# Mutating a minibinder against a Bacillota mutator protein

The target is a mutator protein from Bacillota, or possibly one domain of it.

Target sequence: MKLKQAYTVIYIKDKTTNKFLFLYRNKKKNDINHGKYIGIGGKIEPGESKDECIMREVYEETNLTLNTFYYMGEVRYIDIGSSTYEKMYVYYSDDYTGEIKECSEGTLKFMSEKEFYASPHWAEDKIFLDYALKNIPFKSVDYYYLNGFNFKTILLNR

The starting binder is a helical miniprotein of 63 residues: QRWLKKKKRLLEAEEENEIFQDDEELRELYNELKKAKTKKEYNEIVDEIIAAIERKDAEEENQ

Co-folded model of the target and the binder:
Amino acid sequence: MKLKQAYTVIYIKDKTTNKFLFLYRNKKKNDINHGKYIGIGGKIEPGESKDECIMREVYEETNLTLNTFYYMGEVRYIDIGSSTYEKMYVYYSDDYTGEIKECSEGTLKFMSEKEFYASPHWAEDKIFLDYALKNIPFKSVDYYYLNGFNFKTILLNR
Amino acid sequence: QRWLKKKKRLLEAEEENEIFQDDEELRELYNELKKAKTKKEYNEIVDEIIAAIERKDAEEENQ
Repeated sequence: MKLKQAYTVIYIKDKTTNKFLFLYRNKKKNDINHGKYIGIGGKIEPGESKDECIMREVYEETNLTLNTFYYMGEVRYIDIGSSTYEKMYVYYSDDYTGEIKECSEGTLKFMSEKEFYASPHWAEDKIFLDYALKNIPFKSVDYYYLNGFNFKTILLNR
Repeated sequence: QRWLKKKKRLLEAEEENEIFQDDEELRELYNELKKAKTKKEYNEIVDEIIAAIERKDAEEENQ
């Protein structure tokens, strides 16, 4: 299968409140994520490592600077109809400096896990979020799709 | 019964896309999927379909 795009995502925890930073995508109507809360991240640029991508995206989207961050695992979104997949590297951090500032892509909000799961989100993400939000690494999660329908999910947690 | 709903939706998606019809192994697995009567059978056949697709993709990449 052909890789279409690689992404990064990070879940940033405020140690004081135990809330995580999410981005509510509300700026463009043609955005596939429109109307949903997602983690911080984006597309990996040519010549950029996944670690470089996380630091750049966090600064660009939130104005925060990460001091430490941890790799959690890899997620693949596999479309068997087109024989293509997208890949996402998942990270966690609870150690940063700076204050969040308005994001051109949406509205930033610190949310508890309970608040997040009660809000609009990608339901299938719970499988890897059960690891990532607890700073527990996993190996991979593969989501298999046909015609936009997820018919199989494979979790490797070691 | 969630697995029955998944089976129904997967069969409907194949009818529209016909991606399993151009390969003898995938076509046979699709026919077995239609006959699956238990969650265990459904899951085993879906796993075989995925394994077959991944093998065929690996063979194409080595050309």

The site is built from the target's strand residues I78, S83, Y144, L146, F149, F151 and K152, with M1, K2, I80, G81 and N147 in loops. The binder approaches it mainly through helices 1 and 4, with some help from helix 2. All structures and effects described here come from computation rather than experiment.

Every mutation is in the binder, and each variant is compared with the parent sequence, meaning the best design up to that point.

## 1. D57A

The thing to know about D57A is that it strengthens the predicted interaction with the target. D57, on helix 4, lies against the target's M1 and hydrogen-bonds to its backbone, whereas alanine only grazes it. Meanwhile the binder's E54 gains a salt bridge to the target's R76, which may outweigh the lost bond. D57A is carried forward.

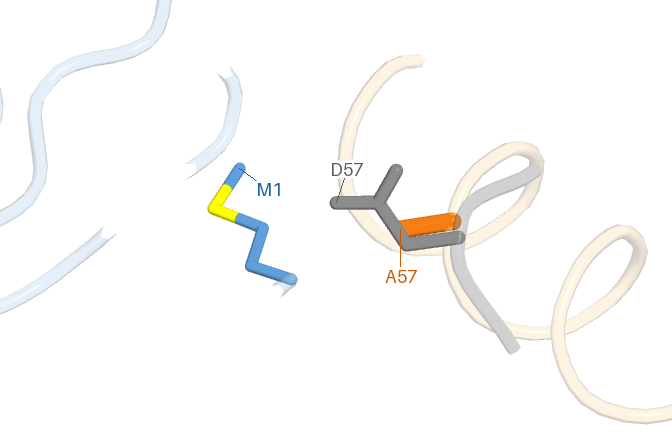
D57A beside the target's M1, with the old side chain in gray, the new one in orange and target residues in blue. Throughout, dashed lines are the polar contacts of just the one model drawn; a bond that most other predictions lack is treated as absent in the text.

## 2. K6D

When K6D is introduced into the parent sequence, predicted binding improves. Lysine and aspartate both rest against the target's F149 from helix 1, so the contacts offer no explanation. One possibility is that an acid eases repulsion within this lysine-rich stretch of the binder. K6D is kept.

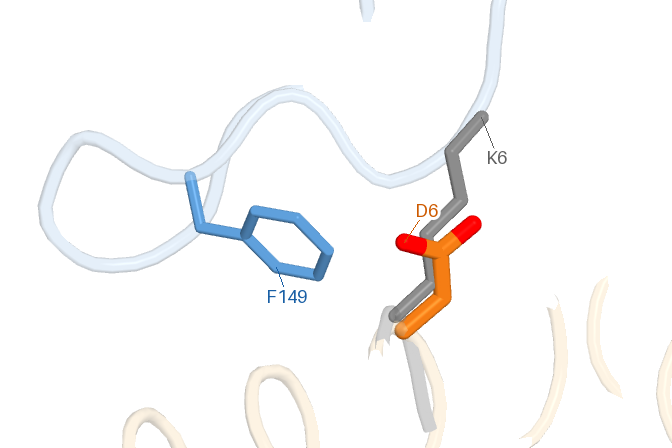
K6D with the target's F149.

## 3. A13K

Under A13K, modelled binding is better. Alanine on helix 1 sits against the target's L146, while lysine merely brushes its N147. The binder also loses hydrogen bonds from E16 to N147 and from E61 to the M1 backbone, plus the contact of I19 with the target's G81. These losses hardly account for a gain, but A13K joins the parent sequence.

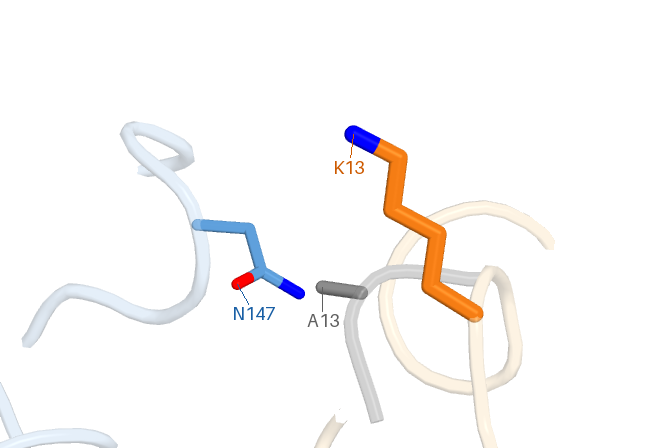
A13K near the target's N147, with the old binder laid onto the new pose.

## 4. E16Q

Here the binder carries E16Q, and it falls far short of the parent sequence in predicted binding. Neither side chain at this helix 1 position holds a steady target contact. The binder's L10 does slip off the target's F149, but why removing this charge should cost so much is unclear. E16 stays.

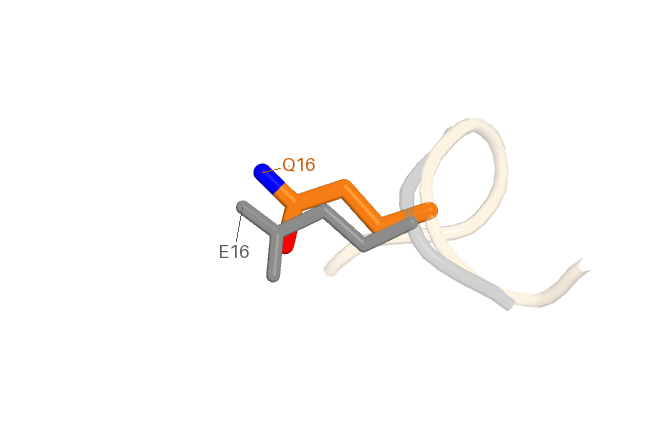
E16Q, with no target residue close enough to be drawn.

## 5. I53A

Put simply, I53A is expected to make the binder stick less tightly. Isoleucine on helix 4 packs against the target's I80, and alanine only just reaches I80 and M1. The binder's F20 also trades I80 for the target's L146, and E61 regains its bond to the M1 backbone. Leaving the hydrophobic I80 less well covered is the likely cost, and I53 is retained.

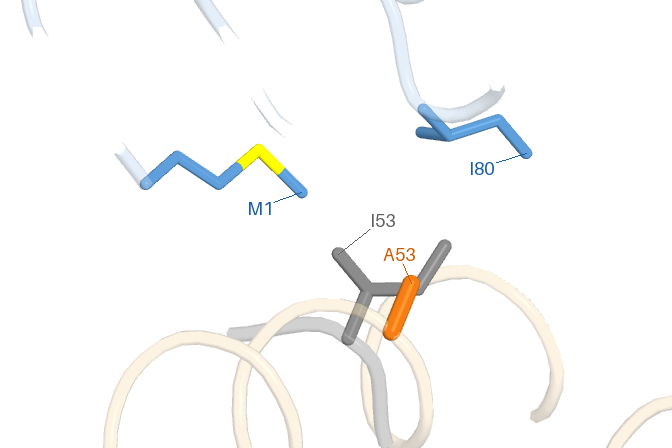
I53A with the target's M1 and I80.

## 6. F20I/E54Y

With F20I/E54Y, the binder is predicted to bind much less readily. On helix 2, F20 contacts the target's I80, while isoleucine meets its L146 instead. On helix 4, tyrosine gives up the salt bridge from E54 to the target's R76, keeps a hydrogen bond to its Y144, and stacks against Y144 and M1.

The binder's K13 gains contacts with L146 and N147, but I19 leaves I80 and A57 leaves M1. This variant alone cannot divide the blame between the mutations, and neither is kept.

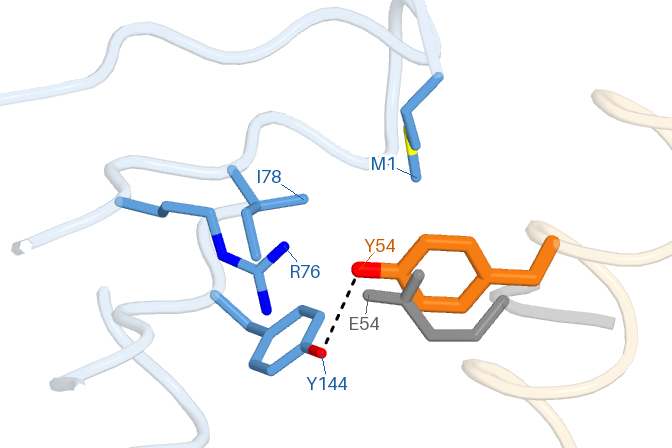
E54Y in the double mutant, with the target's M1, R76, I78 and Y144.

## 7. E54Y

Taken alone, E54Y greatly weakens the predicted interaction. Tyrosine again packs against the target's M1 and Y144 and hydrogen-bonds to Y144, at the price of the R76 salt bridge. The binder's F20 loses the target's I80 and A57 loses M1, while I19 picks up G81.

In this background the new packing apparently fails to repay those losses, and F20I is not needed to produce a large drop. The parent sequence stands.

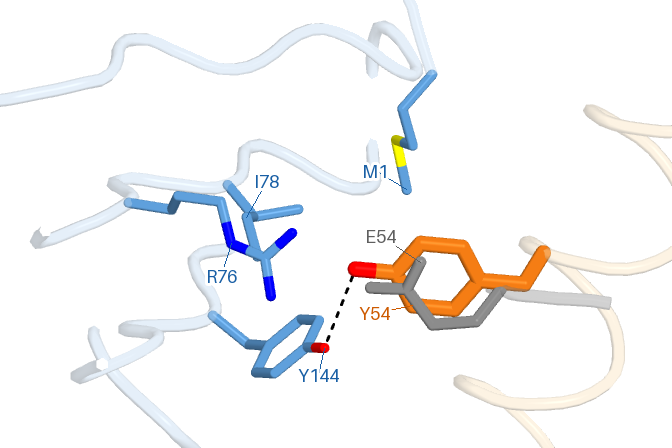
E54Y alone, with the target's M1, R76, I78 and Y144.

## 8. K35N

When K35N goes into the parent sequence, computed binding holds about steady. The position is on helix 3, where neither lysine nor asparagine makes lasting contact with the target, so an exchange of polar residues probably matters little. It is not carried forward.

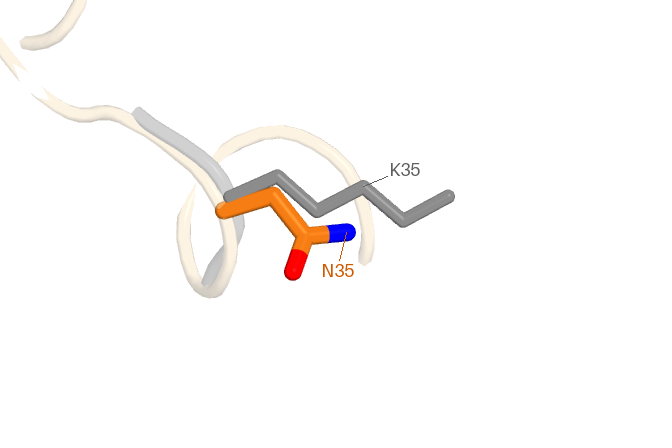
K35N, with no target residue near enough to be drawn.

## 9. E14M/E54Y

Under E14M/E54Y, predicted binding is better. E14 on helix 1 has no steady partner, but methionine lays its flexible, nonpolar side chain against the target's L146. The neighbouring K13 now packs on the target's L146, N147 and F149. Y54 behaves as before, engaging M1 and Y144 without the R76 salt bridge. The binder's I19 and F20 both leave I80, and A57 leaves M1.

Since E54Y alone does so poorly in the same parent, E14M makes the difference in the presence of tyrosine, plausibly by seating helix 1 more firmly on L146. E14M is not tested alone, so whether Y54 now helps is unknown. Both mutations are carried forward.

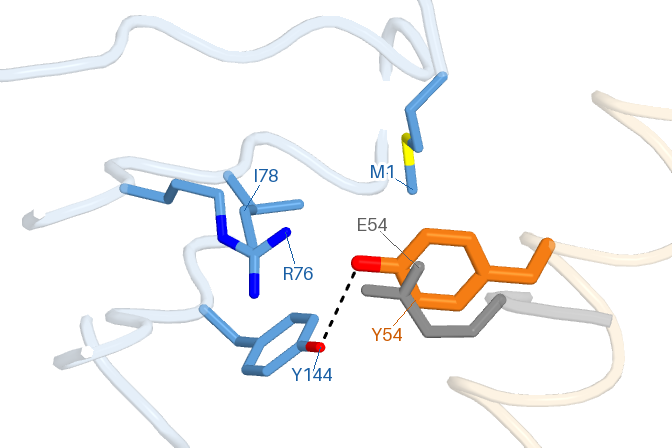
E54Y in the variant that also carries E14M, with the target's M1, R76, I78 and Y144.

## 10. K13G

The binder carrying K13G roughly matches the parent sequence in modelled binding. Lysine lies across the target's L146, N147 and F149, while glycine makes only glancing contact with the first two. That packing seems dispensable, perhaps because the binder's L10 and M14 already cover the hydrophobic surface. K13 stays.

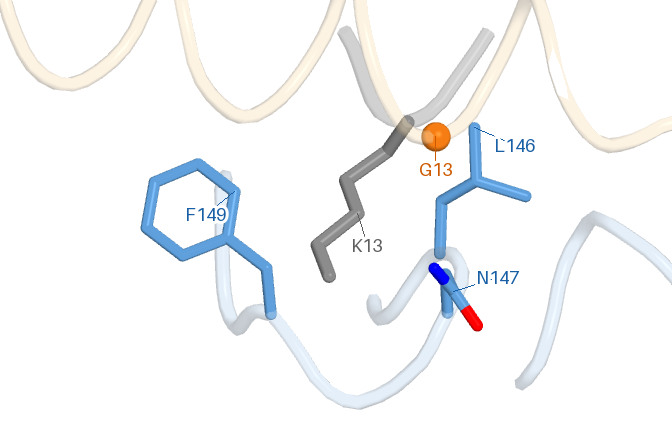
K13G with the target's L146, N147 and F149.

## 11. R9E

Put simply, R9E is predicted to leave the binder sticking much as before. Arginine and glutamate both lean on the target's F149 from helix 1, although the binder's I53 loses touch with the target's M1. The contact probably uses the aliphatic part of the side chain, with little regard for its charge. R9 is retained.

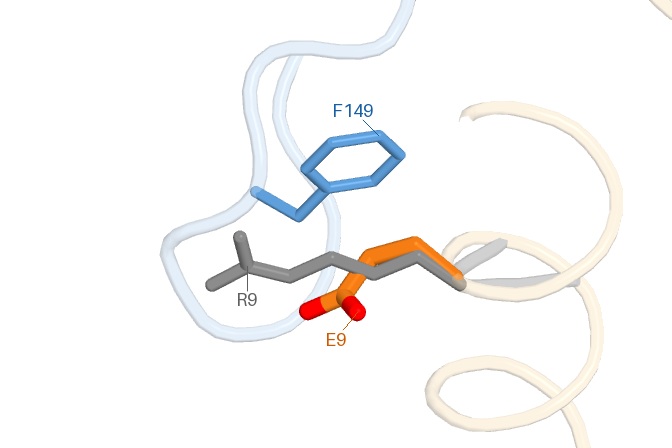
R9E with the target's F149.

## 12. L10W

With L10W, the binder is expected to bind far less readily. Leucine on helix 1 nestles among the target's L146, F149 and F151. With tryptophan there is no reliable model of the complex, so its contacts cannot be described. The indole is hydrophobic but may be too bulky for this spot. The mutation is discarded.

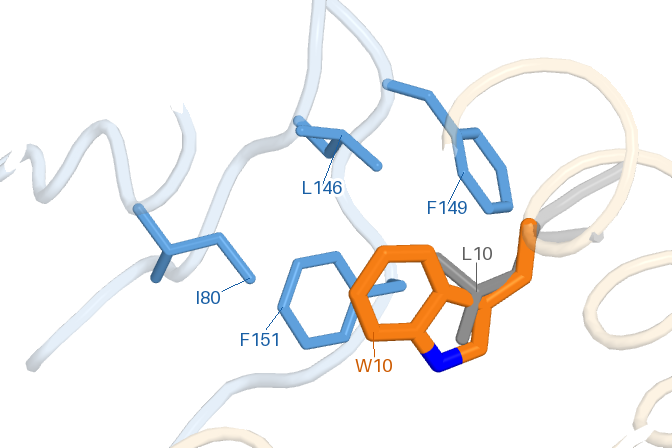
L10W with the target's I80, L146, F149 and F151.

## 13. E16P

The thing to know about E16P is that it leaves the predicted interaction largely alone. In the current parent, E16 again hydrogen-bonds to the target's N147, and proline makes no steady contact. That bond seems to be worth little, and proline may be tolerated because helix 1 ends here. The parent sequence is unchanged.

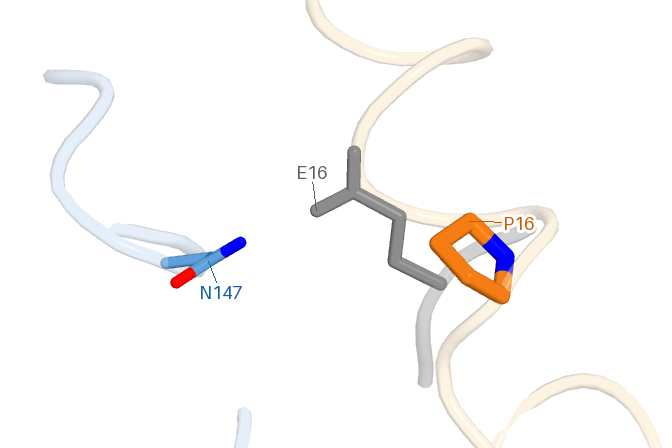
E16P with the target's N147.

## 14. L10K

When L10K is introduced, predicted binding declines sharply. Leucine's contacts with the target's L146, F149 and F151 give way to a complex that cannot be placed with confidence. Lysine has a long aliphatic stem, but it would presumably bring an unpaired charge into this nonpolar cluster. L10 stays.

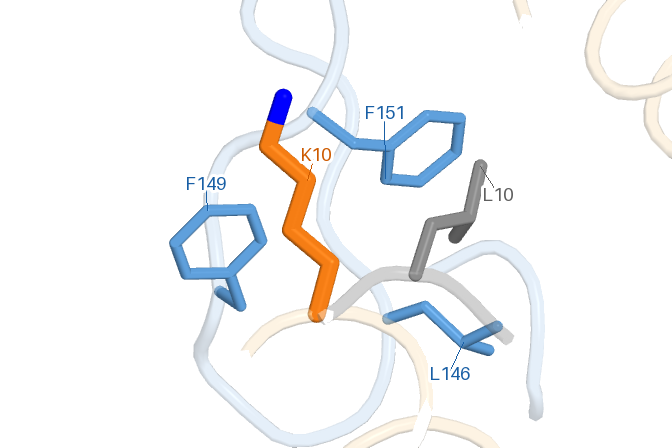
L10K with the target's L146, F149 and F151.

## 15. L10N

Under L10N, computed binding is far worse. Again no dependable pose replaces leucine's packing on the target's L146, F149 and F151. Asparagine is near leucine in size, but polar and a poorer helix former. Together, the substitutions here suggest that the position needs both a nonpolar side chain and the right bulk. L10N is dropped.

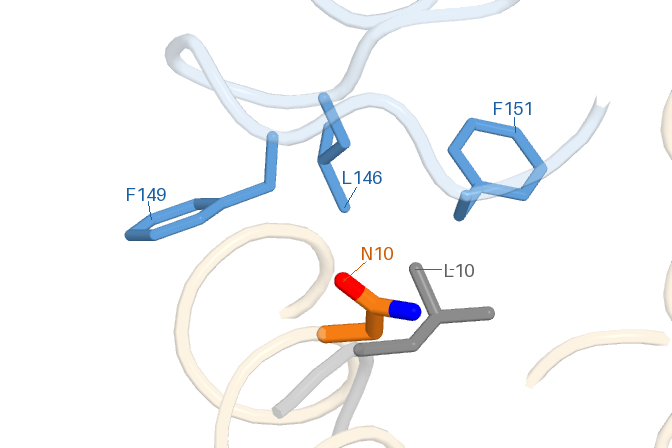
L10N with the target's L146, F149 and F151.

## 16. K13R

Carrying K13R, the binder is about level with the parent sequence in predicted binding. Arginine keeps lysine's packing on the target's L146, N147 and F149 and adds a hydrogen bond to the N147 backbone. With glycine also neutral, this side chain seems to matter little in the current parent. K13 remains.

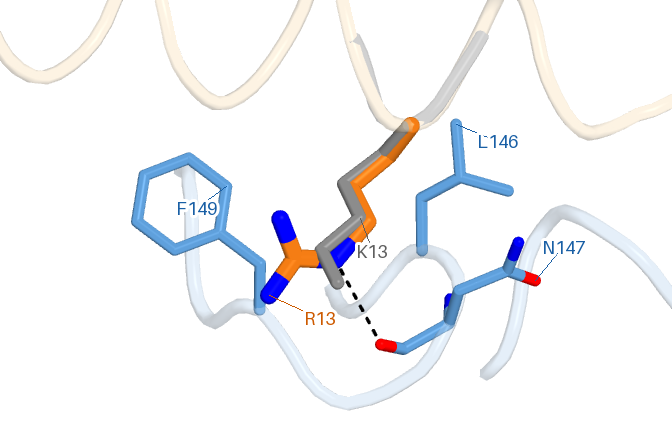
K13R with the target's L146, N147 and F149.

## 17. E16V

In short, E16V should leave the binder sticking about as tightly, by the prediction. Valine cannot make glutamate's hydrogen bond and only skims the target's N147, while the binder's I19 regains the target's G81. As with proline, the bond appears expendable, which leaves the earlier drop with E16Q, in a different parent, unexplained. E16V is not adopted.

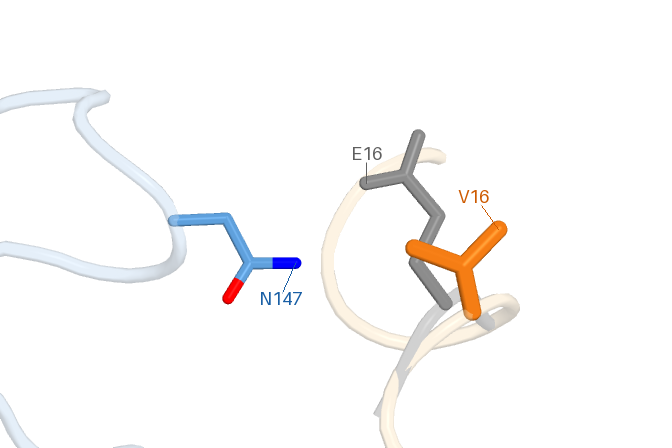
E16V with the target's N147.

## 18. Y42E

With Y42E, the binder is modelled as binding much less readily. Tyrosine on helix 4 only grazes the target's F151, and glutamate has no steady contact. The damage appears elsewhere, as the binder's D6, L10 and V46 lose the target's F149, L146 and K152, respectively.

The binder's Q1 gains packing and a backbone hydrogen bond with the target's L155, but its R2 comes near the like-charged K152. The tyrosine ring may help hold the binder's helices in register. Y42 is kept.

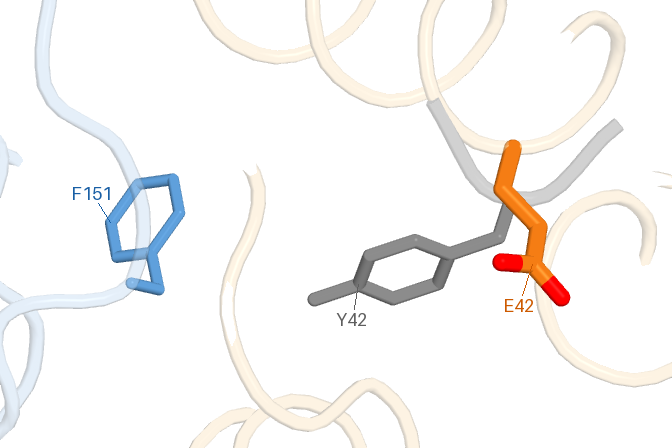
Y42E with the target's F151.

## 19. I50P

I50P greatly weakens the predicted interaction. Isoleucine spans the target's Y144, F151 and K152 from the middle of helix 4, while proline reaches only Y144. The binder's I49 moves onto F151, but L10 loses the target's L146 and E61 loses its bond to the M1 backbone. Proline probably both removes packing and distorts the helix. I50 stays.

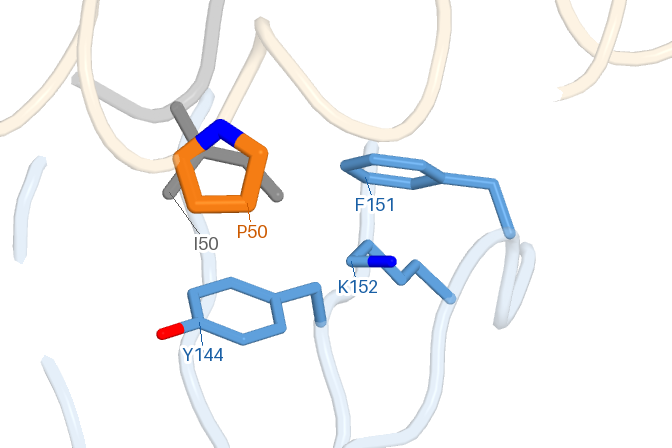
I50P with the target's Y144, F151 and K152.

## The best design

The best design is variant 9, carrying K6D/A13K/E14M/E54Y/D57A. Its predicted binding is far better than that of the starting binder, and its interface is modelled with confidence.

Final sequence: QRWLKDKKRLLEKMEENEIFQDDEELRELYNELKKAKTKKEYNEIVDEIIAAIYRKAAEEENQ

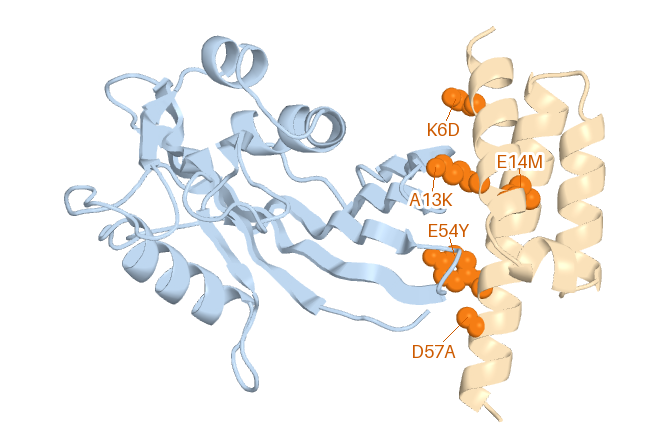
The final complex, with the target in pale blue, the binder in pale orange and side chains that differ from the start as orange spheres.

## What this target wants from a binder

The predictions favor close hydrophobic packing on the target's Y144, L146, F149 and F151. On the binder's helix 1, that means leucine at position 10 and, at least alongside Y54, methionine at 14 to meet L146. On helix 4 they favor I50 across Y144, F151 and K152, I53 against I80 and M1, and Y42 as a likely support. The binder's V46 also packs on F151 and K152, and D47 forms a salt bridge with K152, though neither is tested by mutation.

Around this core, the predictions prefer aspartate to lysine at binder position 6 and alanine to aspartate at 57. Position 54 depends on context: glutamate pairs with the target's R76, and tyrosine succeeds only together with M14. Lysine beats alanine at 13 early on, but in the final background positions 9, 13 and 16 accept quite different side chains, and extra hydrogen bonds to the target's N147 buy little.

The predictions argue against bulky, charged or polar replacements for L10, trimming I53 to alanine, an acid at 42 and proline at 50. Glutamine at 16 also deserves caution, given its unexplained cost in an earlier parent.